# Side-chain swaps in a minibinder against a DUF5615 protein

Our target is a DUF5615 domain-containing protein from Chloroflexota.

Here is the target sequence: MTGKPIKLLLDEHIWEGLTEALTQRGYDVVHIANTEQRGIDDELLLALATAEGRAVLTYNVRHFVPLVRLWYEAGREHAGVILSTQLPPGELLRQVEMLLTTLSADELKNTARWLQEFGADS

And here is the 65-residue minibinder we start from: NDRRYIMVFERGGFRLEIFLPKIEDPIAERLFQEIQKALKKGDLEKAFRVLQEFLDRYFPNDFNQ

Predicted structure:
């Protein structure tokens, strides 16, 4: 195996259809709204994601960057955070799949990554 | 020609990498250079403070707020 695939946990604001679309393509993706932990705050979301080896996909850049700072200062590792602005469903799917095919889980670990760098020509 | 700001926070074997979009604004460039200067001096507190100013300026709301 050339690298472990990324597993995702989608924040409550992410289009829920992304979960089904990526799952049908063979990716391991969970949406927080489809769990018993729906509505949990951002730190609990990151902790849950980390316990399951999942990177978090979120639109909440302003809150997640300070959160990864706090984890870093506490010496806590995480499986990565994928930051984005809102995108139309088709573009969101395309860019997330590009990221998932480009990076391994190890490459995303302890990183806050900007999704749109995986956009075509941008 | 790099389309992203890359900030590396490293201390005691712990590493955090933060990637954000490059913004075509002289103020964004100045804030990024201040972050890099603070990181080179090991002043992580200042680096994060300037990073917060960058976020407040260019990401002022929670995507929909």
């Amino acid at each position: 195996m050339t690298g472990k695939p990324i597993k995702l946990l989608l924040d409550e604001h992410i289009w829920e259809g992304l979960t089904e679309a990526l799952t049908q393509r063979g990716y391991d993706v969970v949406h927080i709204a489809n769990t018993e932990q729906r509505g949990i705050d951002d730190e609990l979301l990151l902790a849950l994601a980390t316990a399951e080896g999942r990177a978090v996909l979120t639109y909440n850049v302003r809150h997640f960057v300070p959160l990864v700072r706090l984890w870093y200062e506490a010496g806590r590792e995480h499986a990565g955070v994928i930051l984005s602005t809102q995108l139309p469903p088709g573009e969101l799917l395309r860019q997330v799949e590009m990221l998932l095919t480009t990076l391994s889980a190890d490459e995303l670990k302890n990183t806050a990554r900007w999704l749109q760098e995986f956009g075509a020509d941008s | 020609n790099d389309r992203r700001y890359i900030m590396v926070f490293e201390r005691g074997g712990f590493r955090l990498e933060i990637f954000l979009p490059k913004i075509e604004d002289p103020i964004a460039e100045r804030l990024f250079q201040e972050i890099q200067k603070a990181l080179k001096k090991g002043d992580l507190e200042k680096a994060f403070r300037v990073l917060q100013e960058f976020l407040d300026r260019y990401f002022p709301n929670d995507f929909n707020q």

Every structure and binding outcome that follows is predicted by computer, not measured.

## Step 1: P21K

We begin on the binder's second strand, where Pro21 rests against the target's Trp114, and swap the proline for lysine. Carrying P21K, the design is predicted to be a weaker binder than the starting one, so proline stays.

The lysine only grazes Trp114. Elsewhere, the binder's second helix picks up some packing, while its Phe59 leaves the target's Val61. A compact proline ring probably sits against tryptophan better than a flexible, charged chain does.

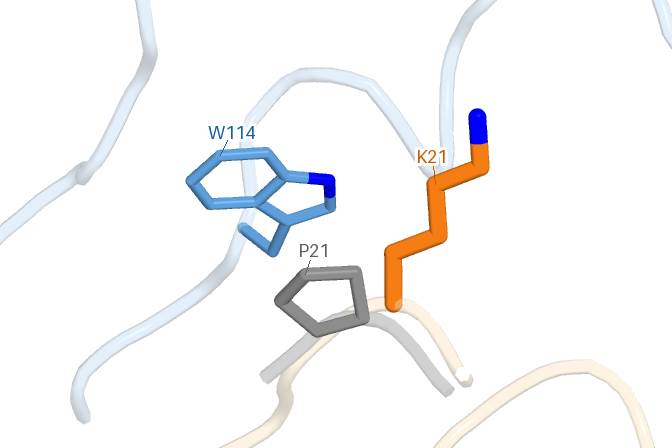
P21K beside the target's Trp114, with the old side chain in gray, the new one in orange and the target in blue. In every panel, a dashed line is a polar contact in that particular model; only those that persist from model to model count as bonds in the text.

## Step 2: P21L

Now we give that same proline's place against Trp114 to leucine. The predicted affinity with P21L trails that of the starting design.

Leucine lies against the target's Gln116 instead, and the binder's Pro60 loses its backbone hydrogen bond to the target's Arg62. A charged replacement and a greasy one both fall short, which suggests that proline's particular shape matters here.

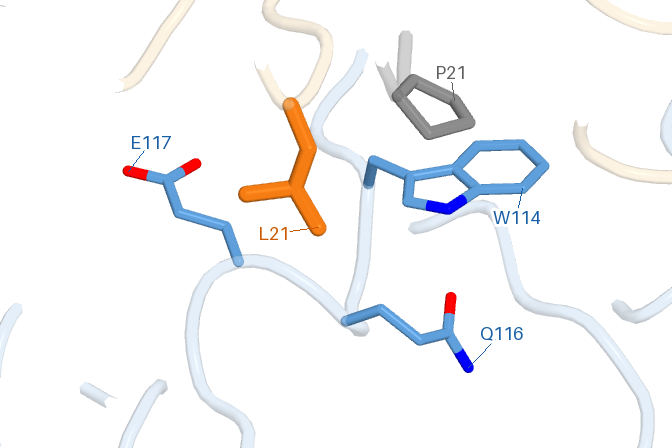
P21L with the target's Trp114, Gln116 and Glu117.

## Step 3: D62Q

In the binder's C-terminal loop, Asp62 touches the target's Asn60 and His63 and hydrogen-bonds to the histidine. We make it glutamine, which is longer and uncharged. Predicted binding with D62Q roughly holds, and we keep aspartate.

Glutamine retains only the Asn60 contact, and the binder's Phe63 slips off the target's Gln86. Apparently neither the negative charge nor the bond to His63 contributes much.

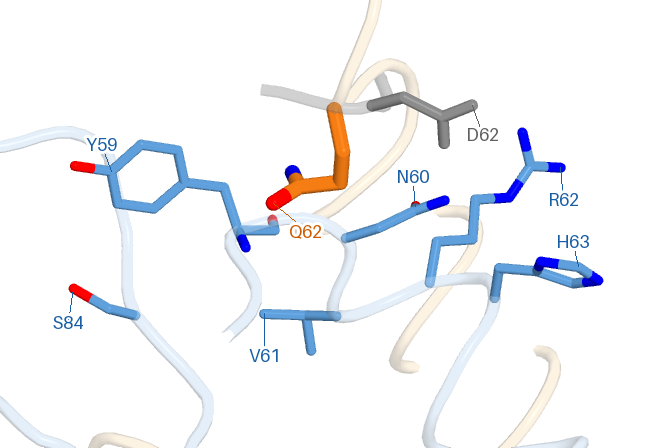
D62Q among target residues including Asn60, Arg62 and His63.

## Step 4: L55Y

On the binder's second helix, Leu55 sits against Val65 of a target helix. We swap it for tyrosine. As far as binding the target goes, L55Y is predicted to be severely detrimental, and leucine stays.

No reliable arrangement of the complex emerges, so we have no new contacts to inspect. One plausible reading is that a bulky ring with a polar tip cannot fit the nonpolar space that leucine occupies.

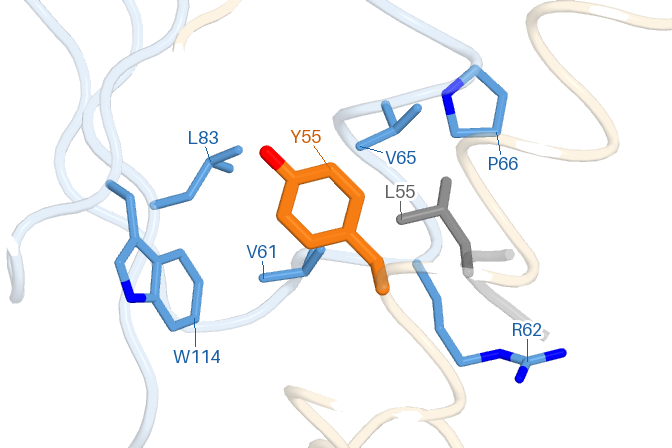
L55Y with target residues including Val61, Val65 and Pro66.

## Step 5: F9V

Over on the binder's first strand, Phe9 leans on the target's Tyr72, and we shrink it to valine. For binding to the target, F9V is computed to be about neutral, so we leave it behind.

Valine still reaches Tyr72. Other contacts shuffle: the binder's Phe48 loses that tyrosine, for example, while its Leu55 gains the target's Val61. Position 9 does not seem to need an aromatic ring.

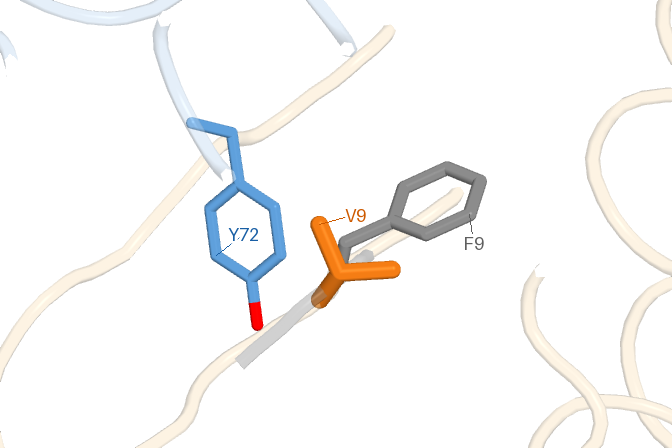
F9V next to the target's Tyr72.

## Step 6: F19T

Phe19, on the binder's second strand, pairs its backbone with the target's Ala112 and lays its ring across Thr111 and Arg113 on either side. We swap it for threonine. Carrying F19T, the design is predicted to bind more strongly than the start, and it becomes the best design so far.

Threonine gives up the ring's packing, keeps the Ala112 pairing, and adds hydrogen bonds to the target's Trp114 backbone and to Glu117. The binder's Phe14 also gains a backbone hydrogen bond to the target's Tyr72. Threonine is at home in strands, and its hydroxyl probably suits this polar patch better than a phenyl ring.

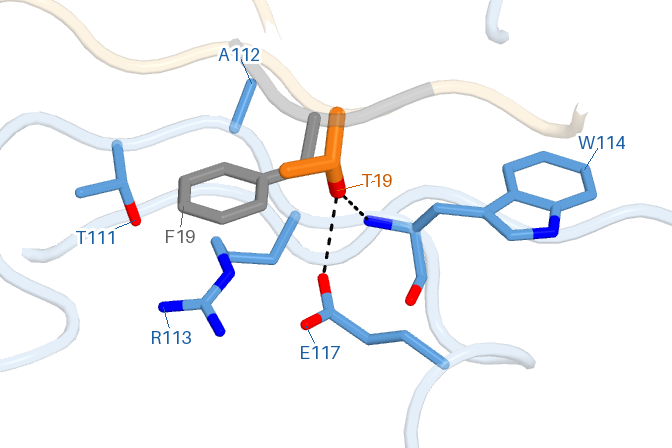
F19T alongside the target's Thr111, Ala112, Arg113, Trp114 and Glu117.

## Step 7: F63D

With Thr19 in place, we return to the binder's tail. Phe63 touches the target's His13, Tyr59, Asn60 and Gln86, with a backbone hydrogen bond to His13, and we make it aspartate. The computed affinity with F63D about equals that of the best design so far, and phenylalanine remains.

Aspartate merely brushes the target's His63, while the binder's Phe59 picks up the target's Arg62. Why does so much lost contact cost so little? The tail may be mobile, so that it looks well seated without contributing much.

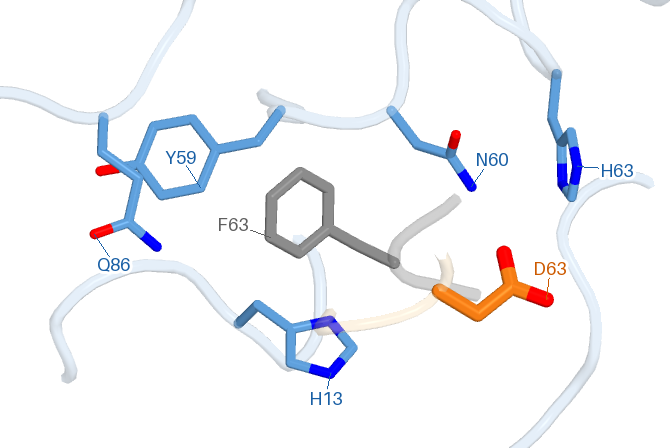
F63D with the target's His13, Tyr59, Asn60, His63 and Gln86.

## Step 8: T19W

Back on the binder's second strand, we swap Thr19 for tryptophan. The threonine hydrogen-bonds to the target's Glu117 and to the backbone at Ala112 and Trp114. Modelled binding with T19W worsens, so we keep threonine.

Tryptophan preserves the Ala112 pairing and spreads over the target's Arg113 and Glu117. But threonine's other hydrogen bonds vanish, as does the one from the binder's Phe14 to the target's Tyr72. Both aromatics now rank below threonine, so polar bonding likely counts for more here than covering surface.

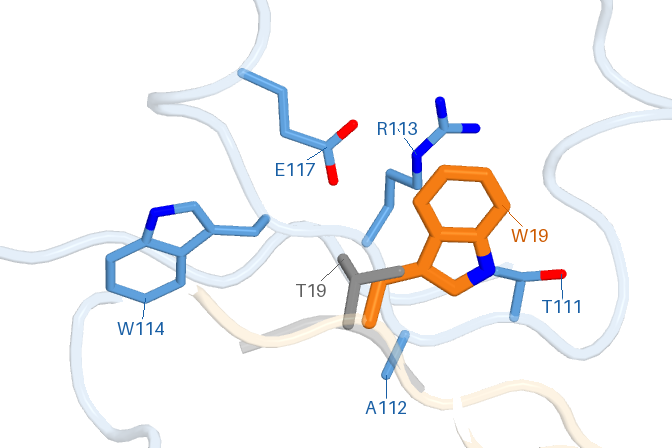
T19W with target residues including Ala112, Arg113, Trp114 and Glu117.

## Step 9: N64S

Near the end of the binder's tail, Asn64 touches and hydrogen-bonds to the target's Asp42. We shorten it to serine. As far as predicted binding goes, N64S is essentially neutral, and we do not carry it forward.

Serine bonds to the target's His63 instead. Trading one polar partner for another so cheaply fits the idea of an adaptable tail.

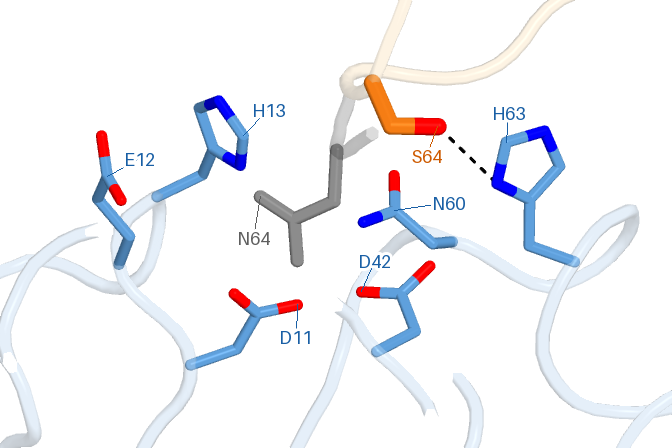
N64S near target residues including His13, Asp42 and His63.

## Step 10: F63I

Next door, the binder's Phe63 still lies against the target's His13, Tyr59, Asn60 and Gln86, and this time we put in isoleucine. For binding to the target, F63I is predicted to be about neutral, which leaves the best design so far unchanged.

Isoleucine finds no lasting partner on the target. It fares much as aspartate does despite very different chemistry, so this side chain probably bears little load.

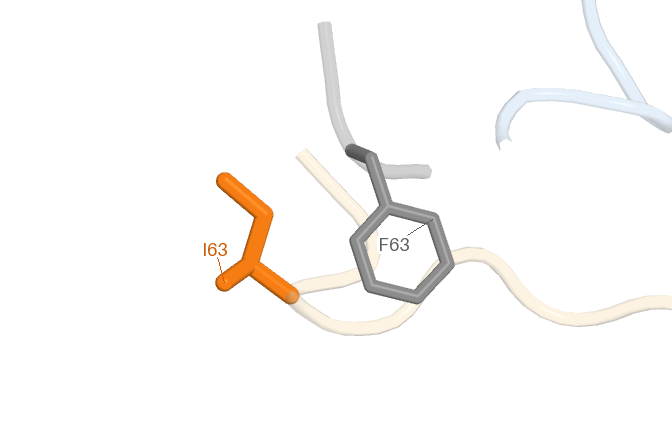
F63I, with the old binder laid onto the new pose and no target residue near enough to draw.

## Step 11: F14K

Phe14, on the binder's second strand, contacts the target's Tyr72, Gly75 and Glu77 and makes a backbone hydrogen bond to the tyrosine. We swap it for lysine. Carrying F14K, the binder is expected to be stronger than the best design so far, and we take Lys14 forward along with Thr19.

Lysine keeps the packing and the bond at Tyr72 but lets go of Gly75 and Glu77. Farther along, the binder's Thr19 settles against the target's Arg113. A positive charge might be welcome near the target's Glu73 and Glu77, but no salt bridge appears, and the contacts do not clearly explain the gain.

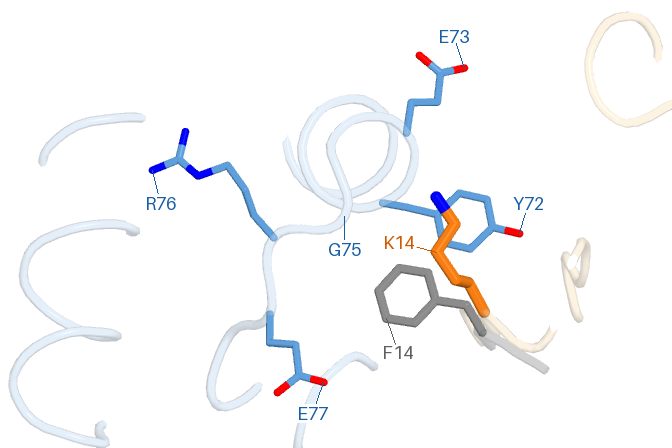
F14K with the target's Tyr72, Glu73, Gly75, Arg76 and Glu77.

## Step 12: L51F

Leu51 sits a turn from Leu55 on the binder's second helix, and it too meets the target's Val65. We enlarge it to phenylalanine. The predicted affinity with L51F falls far behind that of the best design so far, so leucine stays.

The ring still touches Val65, and the binder's Ile18 now does too. However, the binder's Thr19, Phe48 and Leu55 lose their packing with the target's Arg113, Tyr72 and Pro66, respectively. The extra bulk probably pushes the surrounding interface out of position, echoing our reading of L55Y.

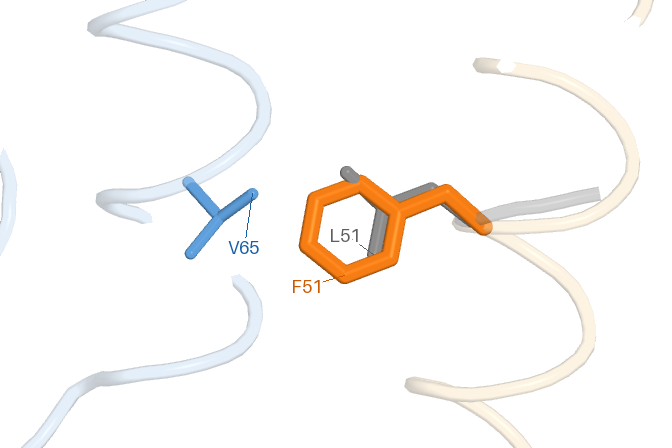
L51F beside the target's Val65.

## Step 13: F63D

We try aspartate at position 63 again, now with Lys14 in the binder. Here the tail's Phe63 touches the target's His13, Tyr59 and Gln86. Computed binding with F63D more or less holds, and we stay with phenylalanine.

Aspartate makes no persistent contact with the target. Seeing the same outcome in a second background strengthens the case that this ring is dispensable.

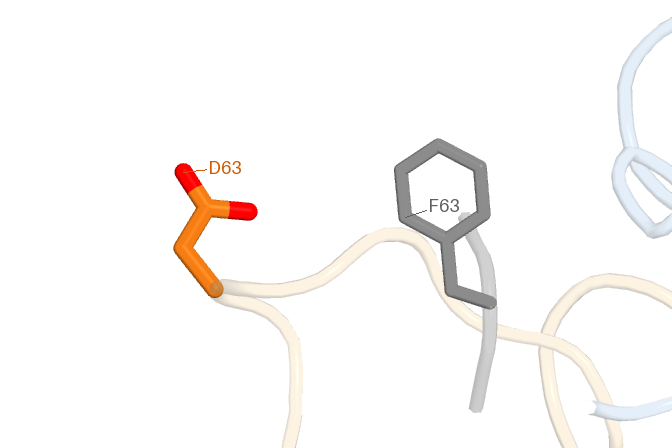
F63D, with the old binder superimposed on the new pose and no target residue close enough to show.

## Step 14: R11P

On the binder's first strand, Arg11 uses its backbone to hydrogen-bond to the target's Tyr72. We swap it for proline. As far as binding the target goes, R11P is predicted to do a great deal of harm, and we keep arginine.

Proline hardly reaches Tyr72. The binder's Phe48 also comes off that tyrosine, and its Thr19 comes off the target's Arg113. Proline has no amide hydrogen and restricts backbone angles, so it likely distorts this stretch of strand, even though it suits position 21.

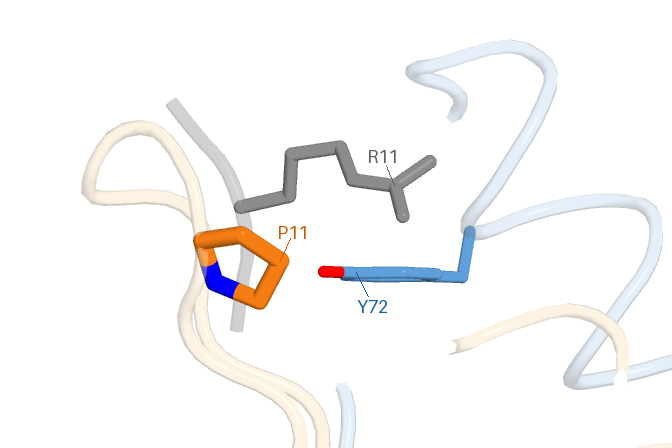
R11P next to the target's Tyr72.

## Step 15: R4V

Earlier on that strand, the binder's Arg4 lies against the target's Glu117 and forms a salt bridge with it, while sitting close to the target's positively charged Arg113. We make it valine. For binding to the target, R4V is predicted to be beneficial, and it joins Lys14 and Thr19 in the best design so far.

Valine nestles against the target's Trp114 and Glu117, and the binder's Thr19 gains backbone pairing with Trp114. The binder's Arg3 also meets the target's Gly119, and its Asp62 bonds to the target's His63. Relief from charge repulsion, together with a closer fit of the strands, probably outweighs the lost salt bridge.

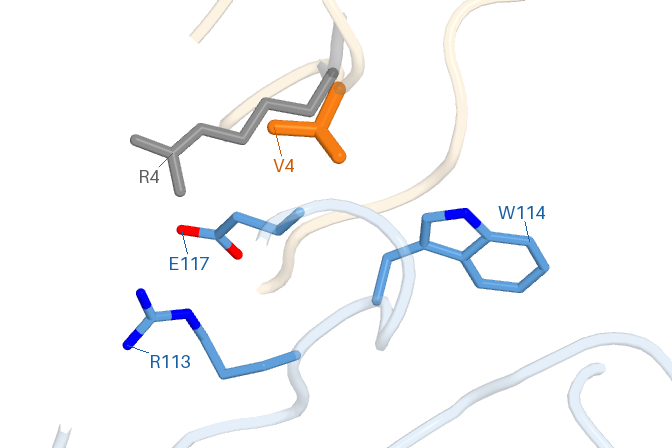
R4V with the target's Arg113, Trp114 and Glu117.

## Step 16: V4T

Now we swap that valine, which rests on the target's Trp114 and Glu117, for the similarly shaped but polar threonine. Carrying V4T, the design is predicted to bind much like the best design so far, so valine stays.

Threonine touches the same residues, although the binder's Arg3 loses its packing with the target's Gly119. Position 4 seems to want something small, branched and uncharged, and it tolerates a hydroxyl.

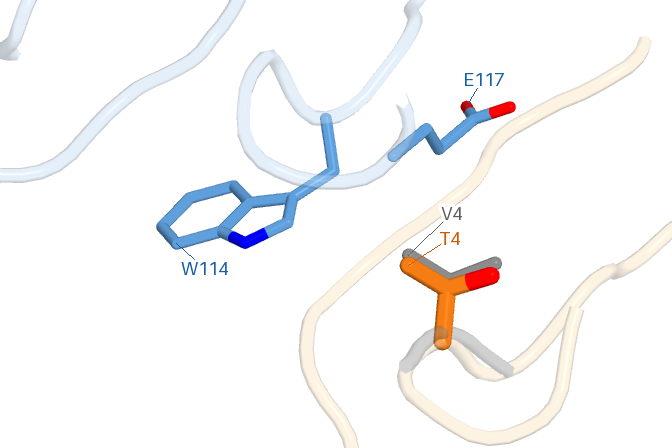
V4T with the target's Trp114 and Glu117.

## Step 17: R3Q

In the binder's N-terminal loop, Arg3 hydrogen-bonds to the target's backbone at Gln116 and Gly119 and lies against the glycine. We change it to glutamine. The modelled affinity with R3Q roughly matches that of the best design so far, and we retain arginine.

Glutamine only skims the target's Gln116 and Ala120. Hydrogen bonds near the ends of both chains may be worth little because water competes for them so easily.

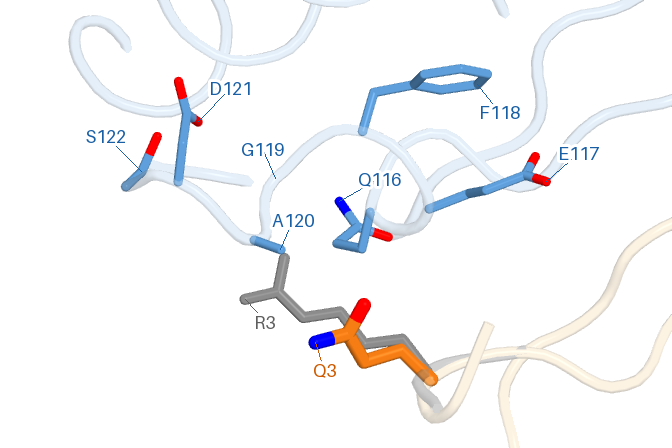
R3Q along the target's segment from Gln116 to Ser122.

## Step 18: K14W

We come back to the binder's Lys14, which rests on the target's Tyr72 and shares hydrogen bonds with it involving both backbones. We swap it for tryptophan. Predicted binding with K14W holds about level, and lysine stays.

Tryptophan keeps those Tyr72 interactions and extends over the target's Gly75, Arg76 and Glu77, with no evident reward. Notice that an uncharged aromatic matches lysine here, so we cannot simply credit the F14K gain to adding a charge or removing a ring.

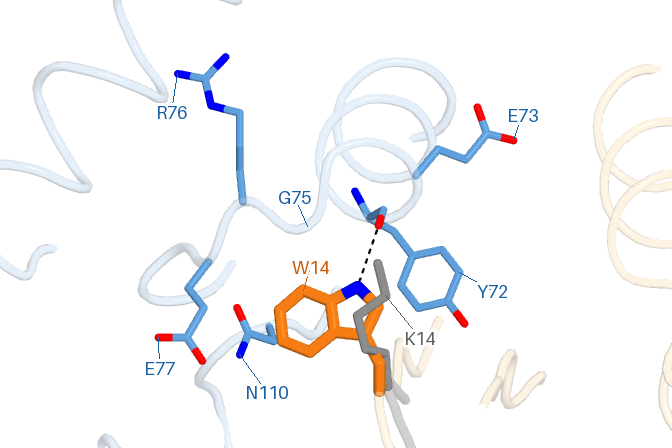
K14W with target residues including Tyr72, Gly75, Arg76 and Glu77.

## Step 19: K14R

We take the same Lys14, with its packing and hydrogen bonds at the target's Tyr72, and make it arginine. As far as binding the target goes, K14R is computed to be about neutral, and again we keep lysine.

Arginine reproduces lysine's contacts. Lysine, arginine and tryptophan share the same hold on Tyr72, which may be why they rank alike.

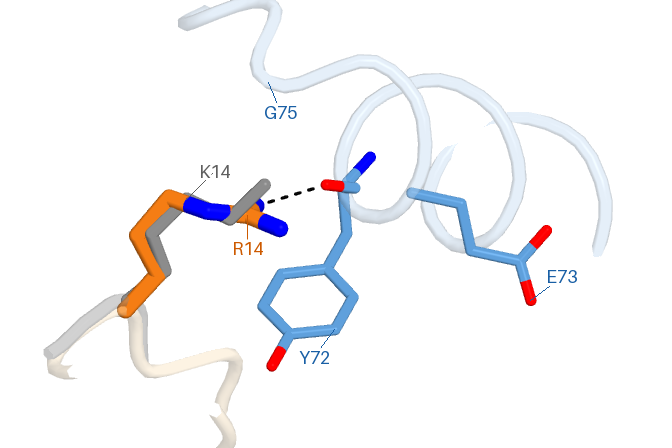
K14R with the target's Tyr72, Glu73 and Gly75.

## The resulting design

The highest-ranked variant in this series carries R4V, F14K and F19T. It is predicted to bind far better than the starting design, and its interface is modelled with confidence.

Here is its sequence: NDRVYIMVFERGGKRLEITLPKIEDPIAERLFQEIQKALKKGDLEKAFRVLQEFLDRYFPNDFNQ

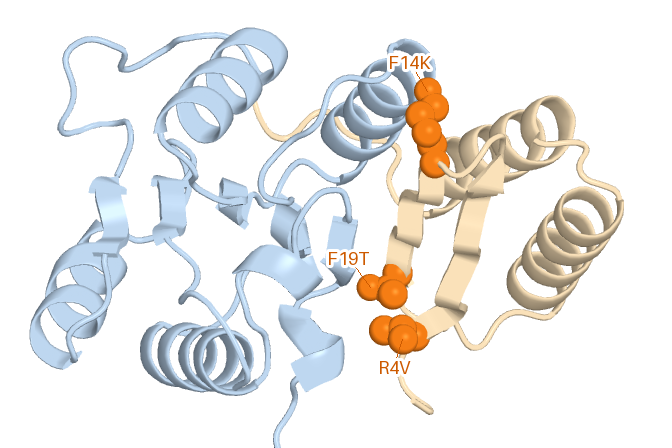
The whole final complex, with the target in pale blue, the binder in pale orange and the side chains changed by R4V, F14K and F19T as orange spheres.

## What this target wants from a binder

First, the predictions favor a binder strand that pairs with the target's backbone from Ala112 to Trp114, here through Glu17 and Thr19. At binder position 19, they prefer a small hydrogen-bonding side chain to an aromatic one. At position 4, they prefer valine or threonine to an arginine beside the target's Arg113. At position 21, proline against the target's Trp114 outranks both lysine and leucine.

Second, they favor leucine-sized packing at the target's Val65, supplied by the binder's Leu51 and Leu55. The aromatic swap tried at each position carries a large predicted cost.

Third, they favor an undisturbed hold on the target's Tyr72, which the binder surrounds with Arg11, Lys14, Leu16, Leu44 and Phe48, although the last three go untested. Position 14 does better with lysine than with phenylalanine, and it accepts arginine or tryptophan about equally.

The binder's ends appear much less demanding, since the swaps at positions 3, 62, 63 and 64 hardly move predicted binding. What the predictions most strongly advise against is extra bulk facing the target's Val65 and a proline at binder position 11, where the backbone meets the target's Tyr72.